Side-chain changes in a minibinder for ribosomal protein bS16

The target was bS16, a protein of the small ribosomal subunit, from a Deltaproteobacteria bacterium. Its site combined strands bearing aromatic side chains, a neighboring helix and the surrounding loops.

Target sequence: MAVMIRFARAGTKKKPFFHVVAADKEACRDGKYLERLGTYNPKLKVEERFKVDMDATQAWIKKGAKVSETVGHLLKAASKSK

Starting binder, 78 residues: PSEAEVEREVARLRRAVERLRREAETAEPSEIAYKAHMLMIRSDYIHEMIEELPPEEKARQRAKVSQLFAILLYLESQ

The predicted pose of the binder on its target:
């Protein structure tokens, strides 16, 4: 089973919003998630847009989950924030 | 997804990145960062399509998308 931490589209065309999820690659088409880890809300300030449960996210990574390039970039930015 | 479908999606992404690059000359930094994030997320979905391609084609398309992602990182940082 290949688990990936990635964005999943939520919200509407007028109010875009994304979940950050741990998902099996085979299950991602029907919207099933193993766990919801956080959100990306573009209406917020740049520094507040991306929010994740870092403990849960790191636990998946320790289990071998792959991380999409965009989530990985934003996780690095979040971890550098003090 | 077919090789042709991936090629079209990569081309669409390239055009969107070039448009954003031009907009960055006059638009507010926070607006550019938002649009850059949206294109980065689109690139993630293109990577999922690329994973189903034959190895040589997969490597070629990954390289194209990686170059576009680097431009998006630059635009996001402004």
């Amino acid at each position: 089973m290949a688990v990936m931490i990635r964005f999943a589209r939520a919200g509407t065309k007028k109010k875009p919003f994304f979940h950050v999820v741990a998902a099996d690659k085979e299950a991602c088409r029907d919207g099933k998630y193993l766990e919801r880890l956080g959100t990306y809300n573009p209406k917020l300030k740049v520094e507040e847009r991306f929010k994740v449960d870092m403990d849960a996210t790191q636990a998946w990574i320790k289990k071998g989950a792959k991380v999409s390039e965009t989530v990985g970039h934003l996780l690095k930015a979040a971890s550098k924030s003090k | 997804p077919s090789e042709a479908e991936v090629e079209r999606e990569v081309a669409r992404l390239r055009r969107a990145v070039e448009r954003l690059r031009r907009e960055a000359e006059t638009a507010e930094p926070s607006e550019i960062a938002y649009k850059a994030h949206m294109l980065m997320i689109r690139s993630d979905y293109i990577h999922e399509m690329i994973e189903e391609l034959p190895p040589e084609e997969k490597a070629r398309q990954r390289a194209k998308v990686s170059q576009l992602f680097a431009i998006l990182l630059y635009l996001e940082s402004q």

All structures and outcomes described here were computed, by predicting each complex and evaluating its interface, and none was measured.

The binder's second helix laid His37, Met38 and Ile41 against an aromatic patch formed by target Phe7, Phe18 and Tyr40, while its Met40 and Asp44 met target Thr70. From its third helix, Phe69, Leu73 and Glu76 reached the target helix. Every change was made to the working design, the best binder up to that point.

The first design had phenylalanine in place of Tyr34, which rested on target Pro42, and tryptophan in place of Phe69, which lay against target Glu69. The calculation strongly disfavored it. No reliable binding position emerged, so the lost hydroxyl and the enlarged ring could not be judged separately.

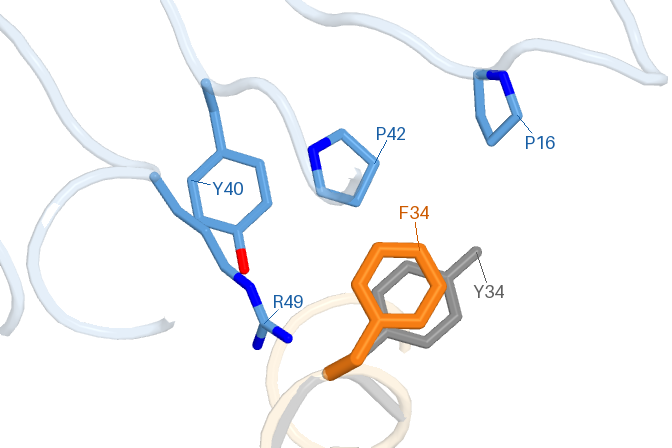
Phenylalanine (orange) in place of Tyr34 (gray), overlaid on the earlier pose, with target Pro16, Tyr40, Pro42 and Arg49 in blue. These views use one predicted model apiece and draw its polar contacts as dashes; a bond that most other predictions lack is treated as absent in the text.

Next came methionine in place of Phe69, the neighbor of target Glu69, and serine in place of Ala70, which had no stable contact. This pair was predicted to diminish binding. Met69 met target His73, and the binder shifted, gaining contacts with target Pro16, Phe18 and Phe7 but losing the hydrogen bond from His37 to target Tyr40. The original phenyl ring may have helped seat the helices.

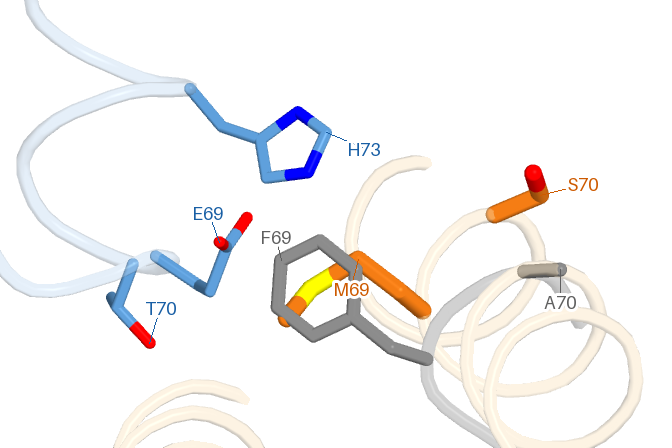
Methionine in place of Phe69 and serine in place of Ala70, with target Glu69, Thr70 and His73.

Phenylalanine in place of Tyr45, which grazed target Phe7, was combined with tyrosine in place of Phe69, beside target Glu69. The design was heavily disfavored by the calculation and could not be placed with confidence. One ring had lost a hydroxyl and another had gained one, but no contacts showed which mattered.

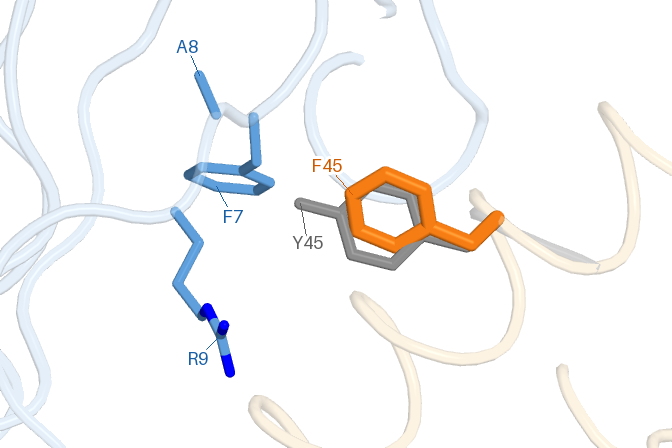
Phenylalanine in place of Tyr45, overlaid on the earlier pose near target Phe7, Ala8 and Arg9.

The fourth design put lysine in place of Met38, which touched target Phe18 and Tyr40, and leucine in place of Glu76, which hydrogen-bonded to target His73. Predicted binding diminished sharply. In a shifted pose, Lys38 only brushed target Phe18, and Leu76 made a backbone hydrogen bond with target Arg49, leaving His73. A charge probably suited the aromatic patch poorly, and leucine's side chain could not replace glutamate's hydrogen bond.

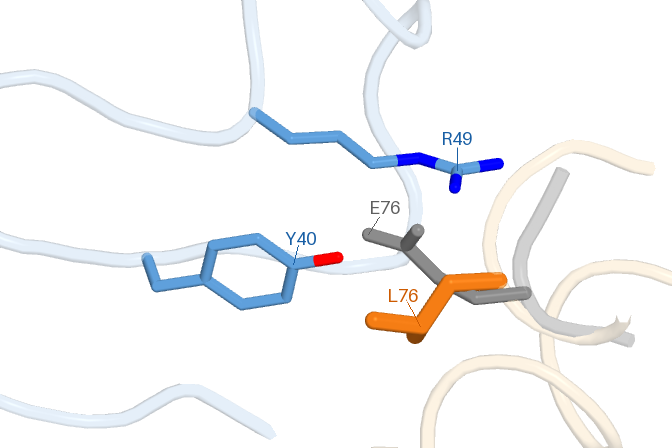
Leucine in place of Glu76, with the old binder overlaid on the new pose near target Tyr40 and Arg49.

Asparagine in place of Asp44 was tried with arginine in place of Phe69. The aspartate had hydrogen-bonded to target Ser68 and Thr70, including the latter's backbone, and the ring had touched target Glu69. The changes were predicted to diminish binding greatly, and the pose became uncertain. Removing a charged hydrogen-bond acceptor, replacing a hydrophobic ring, or both could have been responsible.

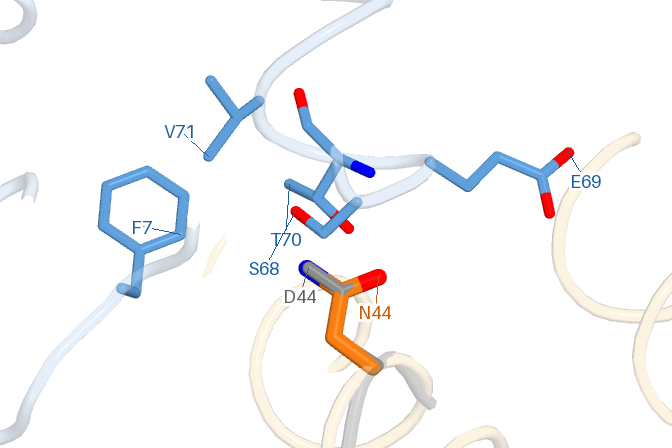
Asparagine in place of Asp44, overlaid on the earlier pose near target Ser68, Glu69 and Thr70.

The sixth design, still built on the starting binder, had aspartate in place of Glu31 and arginine in place of Lys58. Neither old residue touched the target consistently. The calculation favored the pair, and it became the working design. The new residues kept the same charges and also lacked stable contacts, so the interface did not explain the gain.

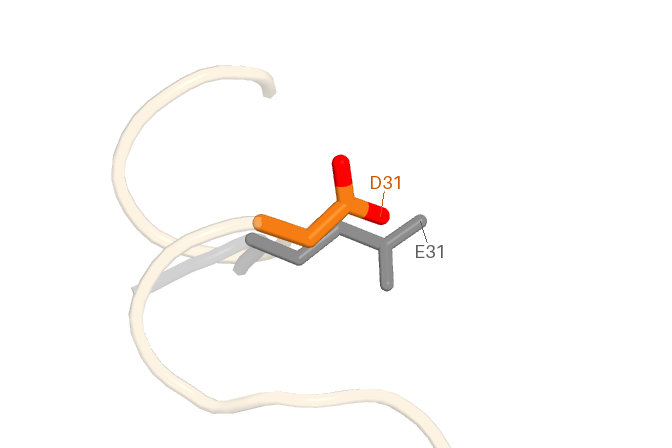
Aspartate in place of Glu31, with no target residue near enough to show.

Asparagine in place of Asp44 returned, now with valine in place of Phe69. The aspartate still bonded to target Ser68 and Thr70, while the ring lay across target Glu69 and Thr70. This design was strongly disfavored by the calculation, with no dependable pose. Because both positions had again changed together, the effect of asparagine itself remained unknown.

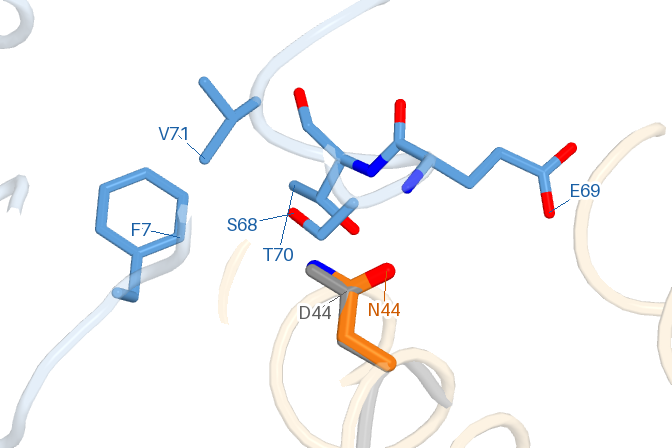
Asparagine in place of Asp44, superimposed on the earlier pose beside target Phe7, Ser68 and Thr70.

Another design had arginine in place of Tyr34, which touched target Pro16 and Pro42, and arginine in place of Met49, which had no lasting contact. It was predicted to boost binding, and both changes were kept. Arg34 lay against target Pro42 and Arg49, while binder Met38 traded target Tyr40 for Pro42. The binder's own Arg49 found no partner. Packing by the long Arg34 side chain may have offset the nearby like charge, although neither change was tested alone.

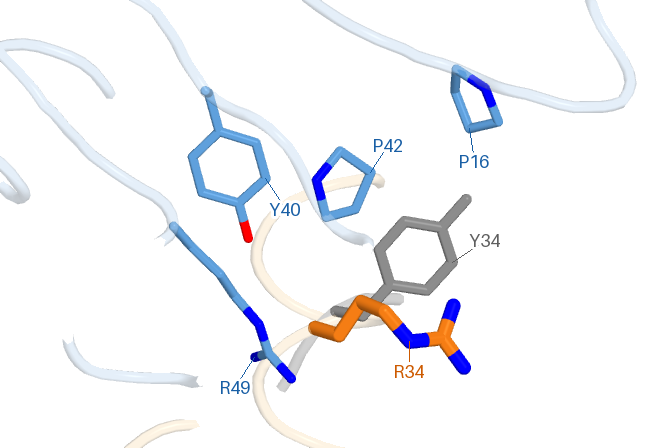
Arginine in place of Tyr34, with target Pro16, Tyr40, Pro42 and Arg49.

Tryptophan in place of Arg34, which lay along target Pro42 and Arg49, was then paired with asparagine in place of Glu76, the partner of target His73. The calculation disfavored this by a wide margin and gave no trustworthy arrangement. The bulky indole may have fitted poorly, or the shorter asparagine may have failed to reach the histidine.

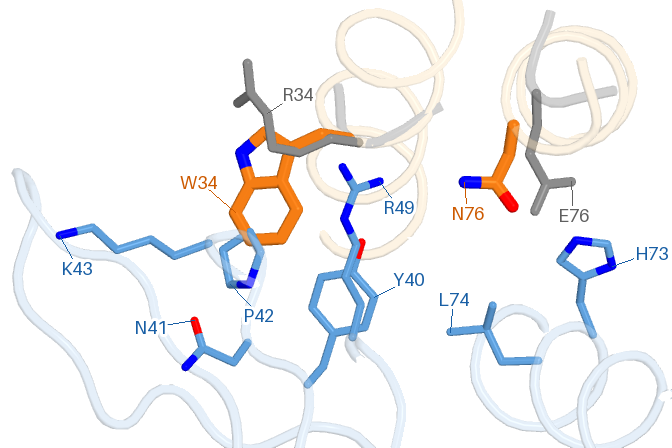
Tryptophan in place of Arg34 and asparagine in place of Glu76, overlaid on the earlier pose near target Pro42, Arg49 and His73.

The tenth design carried isoleucine in place of Ser30, which had a backbone hydrogen bond with target Arg49, and serine in place of Phe69, which covered target Glu69 and Thr70. Binding was predicted to diminish steeply. The binder's position was unresolved, though a small polar serine would plausibly have supplied little of the ring's packing.

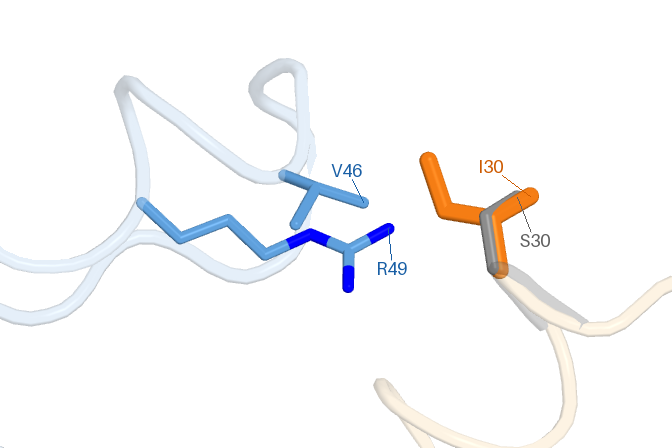
Isoleucine in place of Ser30, overlaid on the earlier pose near target Val46 and Arg49.

Asparagine in place of Arg34, the neighbor of target Pro42 and Arg49, came with valine in place of Ile41, which sat on target Phe7 and Phe18. The calculation strongly disfavored the result. Asn34 kept only Pro42, Val41 kept only Phe7, and binder Met38 lost target Pro42. Both side chains were shorter, which suggested that the interface had become underfilled.

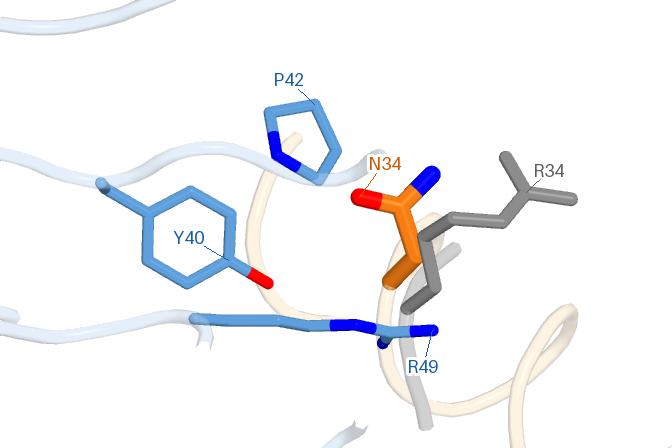
Asparagine in place of Arg34, with target Tyr40, Pro42 and Arg49.

The twelfth design used leucine in place of Met38, which by then spanned target Pro16, Phe18 and Pro42, and glutamine in place of Glu76, which both bonded to and pressed against target His73. Predicted binding was greatly diminished. Leu38 reached only Pro42, Gln76 kept the hydrogen bond without the packing, and binder Tyr45 left target Arg29. Branched leucine perhaps lacked methionine's flexible reach, though the lost charge at position 76 could also have mattered.

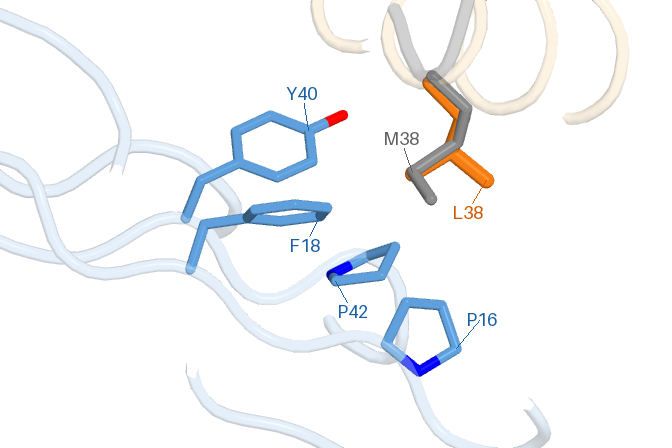
Leucine in place of Met38, with target Pro16, Phe18, Tyr40 and Pro42.

Methionine in place of Ile41, which contacted target Phe7 and Phe18, was joined by glutamate in place of Tyr45, which leaned on target Arg29. These changes were heavily disfavored by the calculation. The binder adopted a different pose in which neither new residue held a contact. Glutamate formed no salt bridge with the arginine, and the aromatic patch probably lost well-fitted hydrophobic cover.

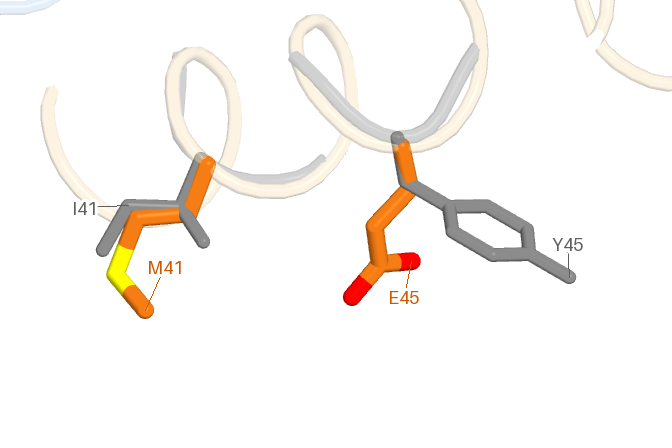
Methionine in place of Ile41 and glutamate in place of Tyr45, with the old binder overlaid on the new pose and no target residue near enough to show.

The fourteenth design had tryptophan in place of His47, which skimmed target Glu69, and asparagine in place of Glu76, bonded to target His73. It was predicted to diminish binding severely, and no credible pose was found. Asparagine at position 76 had now fared badly with different partners, which cast suspicion on it without isolating it.

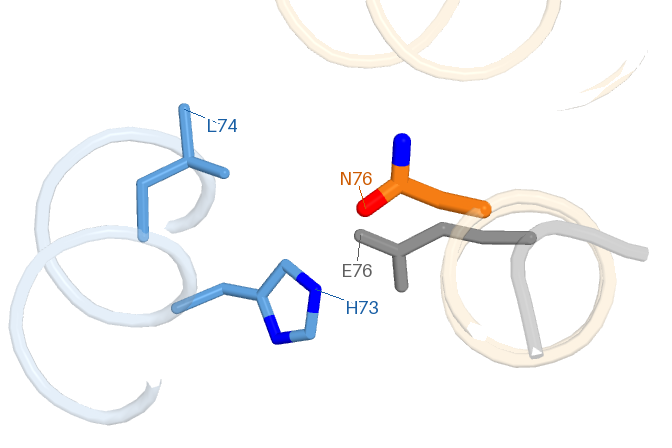
Asparagine in place of Glu76, overlaid on the earlier pose near target His73 and Leu74.

Tyrosine in place of Phe69 and isoleucine in place of Leu73 followed. The ring had rested on target Glu69 and Thr70, and the leucine on target His73. The calculation strongly disfavored this design. The binder shifted, bringing Tyr69 to target Tyr40 and Ile73 onto the aromatic patch, and losing the contacts of Ser30 with target Arg49 and Tyr45 with target Arg29. An added hydroxyl or altered branching was apparently enough to move the third helix.

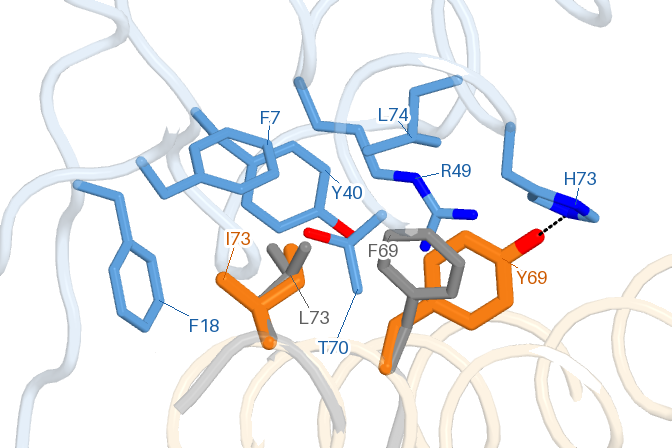
Tyrosine in place of Phe69 and isoleucine in place of Leu73, with the old binder overlaid on the new pose near target Phe7, Phe18, Tyr40 and His73.

The sixteenth design put glutamine in place of His37, which hydrogen-bonded to target Tyr40 and touched Leu74, and phenylalanine in place of Tyr45, beside target Arg29. It was predicted to boost binding and became the working design. Gln37 preserved the bond to Tyr40, and Phe45 settled among target Phe7, Ala8, Arg9 and Phe18, although binder Ser30 lost its backbone bond. Without a hydroxyl to satisfy, the ring was probably easier to bury, but glutamine may have shared the credit. The result also hinted that tyrosine at position 69 had been the third design's difficulty.

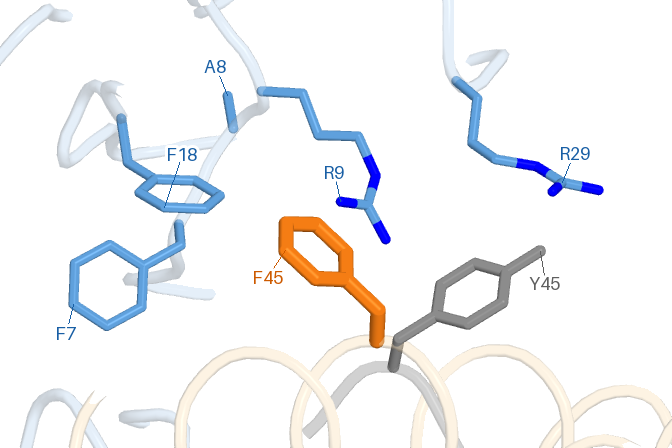
Phenylalanine in place of Tyr45, with target Phe7, Ala8, Arg9, Phe18 and Arg29.

Lysine in place of the binder's Arg49, which had no regular contact, was tested with alanine in place of Glu76, the partner of target His73. The pair was sharply disfavored by the calculation, leaving the pose in doubt. Removal of the histidine's hydrogen-bond partner seemed the likelier cause.

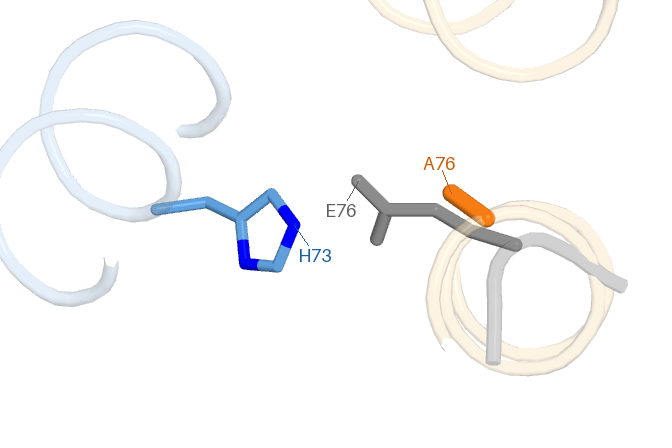
Alanine in place of Glu76, overlaid on the earlier pose near target His73.

Valine in place of Gln37, which bonded to target Tyr40, was combined with glutamine in place of Asp44, which bonded to target Ser68 and Thr70. Predicted binding was essentially unchanged, and the working design was retained. Val37 touched target Tyr40 and Leu74 without a hydrogen bond. Gln44 left target Thr70 but kept the bond to Ser68, reached Arg6 and bonded to the backbone of Phe7. The new contacts appeared to balance those lost.

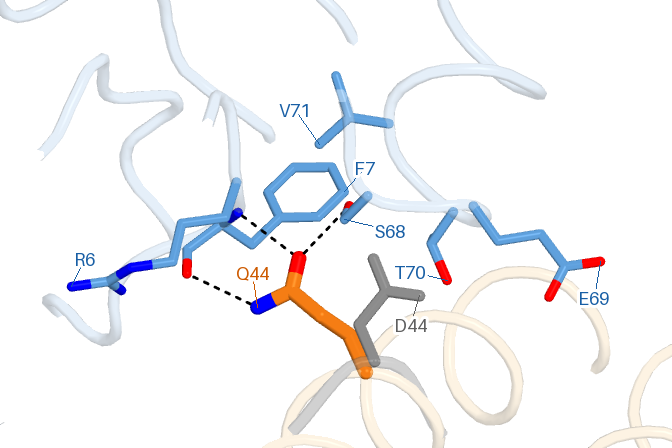
Glutamine in place of Asp44, with target Arg6, Phe7, Ser68 and Thr70.

The best design overall was therefore the sixteenth, which the calculation strongly favored over the start. It carried the changes to Asp31, Arg34, Gln37, Phe45, Arg49 and Arg58. Its confidently predicted interface also included a salt bridge from binder Glu52 to target Arg29.

Final sequence: PSEAEVEREVARLRRAVERLRREAETAEPSDIARKAQMLMIRSDFIHERIEELPPEERARQRAKVSQLFAILLYLESQ

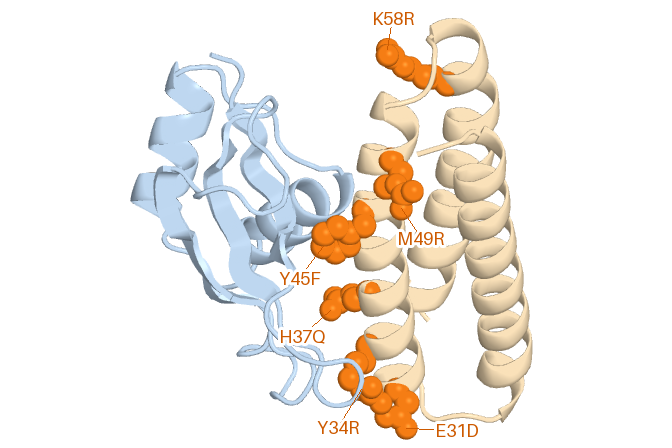
The final complex, with the target pale blue, the binder pale orange and the changed side chains as orange spheres.

The predictions favored a binder that covered the target's aromatic patch and nearby prolines with well-fitted hydrophobic side chains: flexible methionine at position 38, isoleucine at 41 and phenylalanine at 45. Around these they favored arginine at 34, glutamine at 37 against target Tyr40, and a hydrogen-bonding residue at 44 facing target Ser68. Aspartate served there, and glutamine did about as well when paired with valine at 37. Along the target helix, the interface was carried by binder Met40, Phe69 and Leu73, with Glu76 bonded to target His73.

The calculation disfavored every design that replaced binder Phe69 or Glu76, even conservatively. It also disfavored those that put a charge at 38 or 45, or altered the length or branching at 38 or 41. Since the changes always came in pairs, these preferences were inferences, firmest where the same position fared badly alongside several different partners.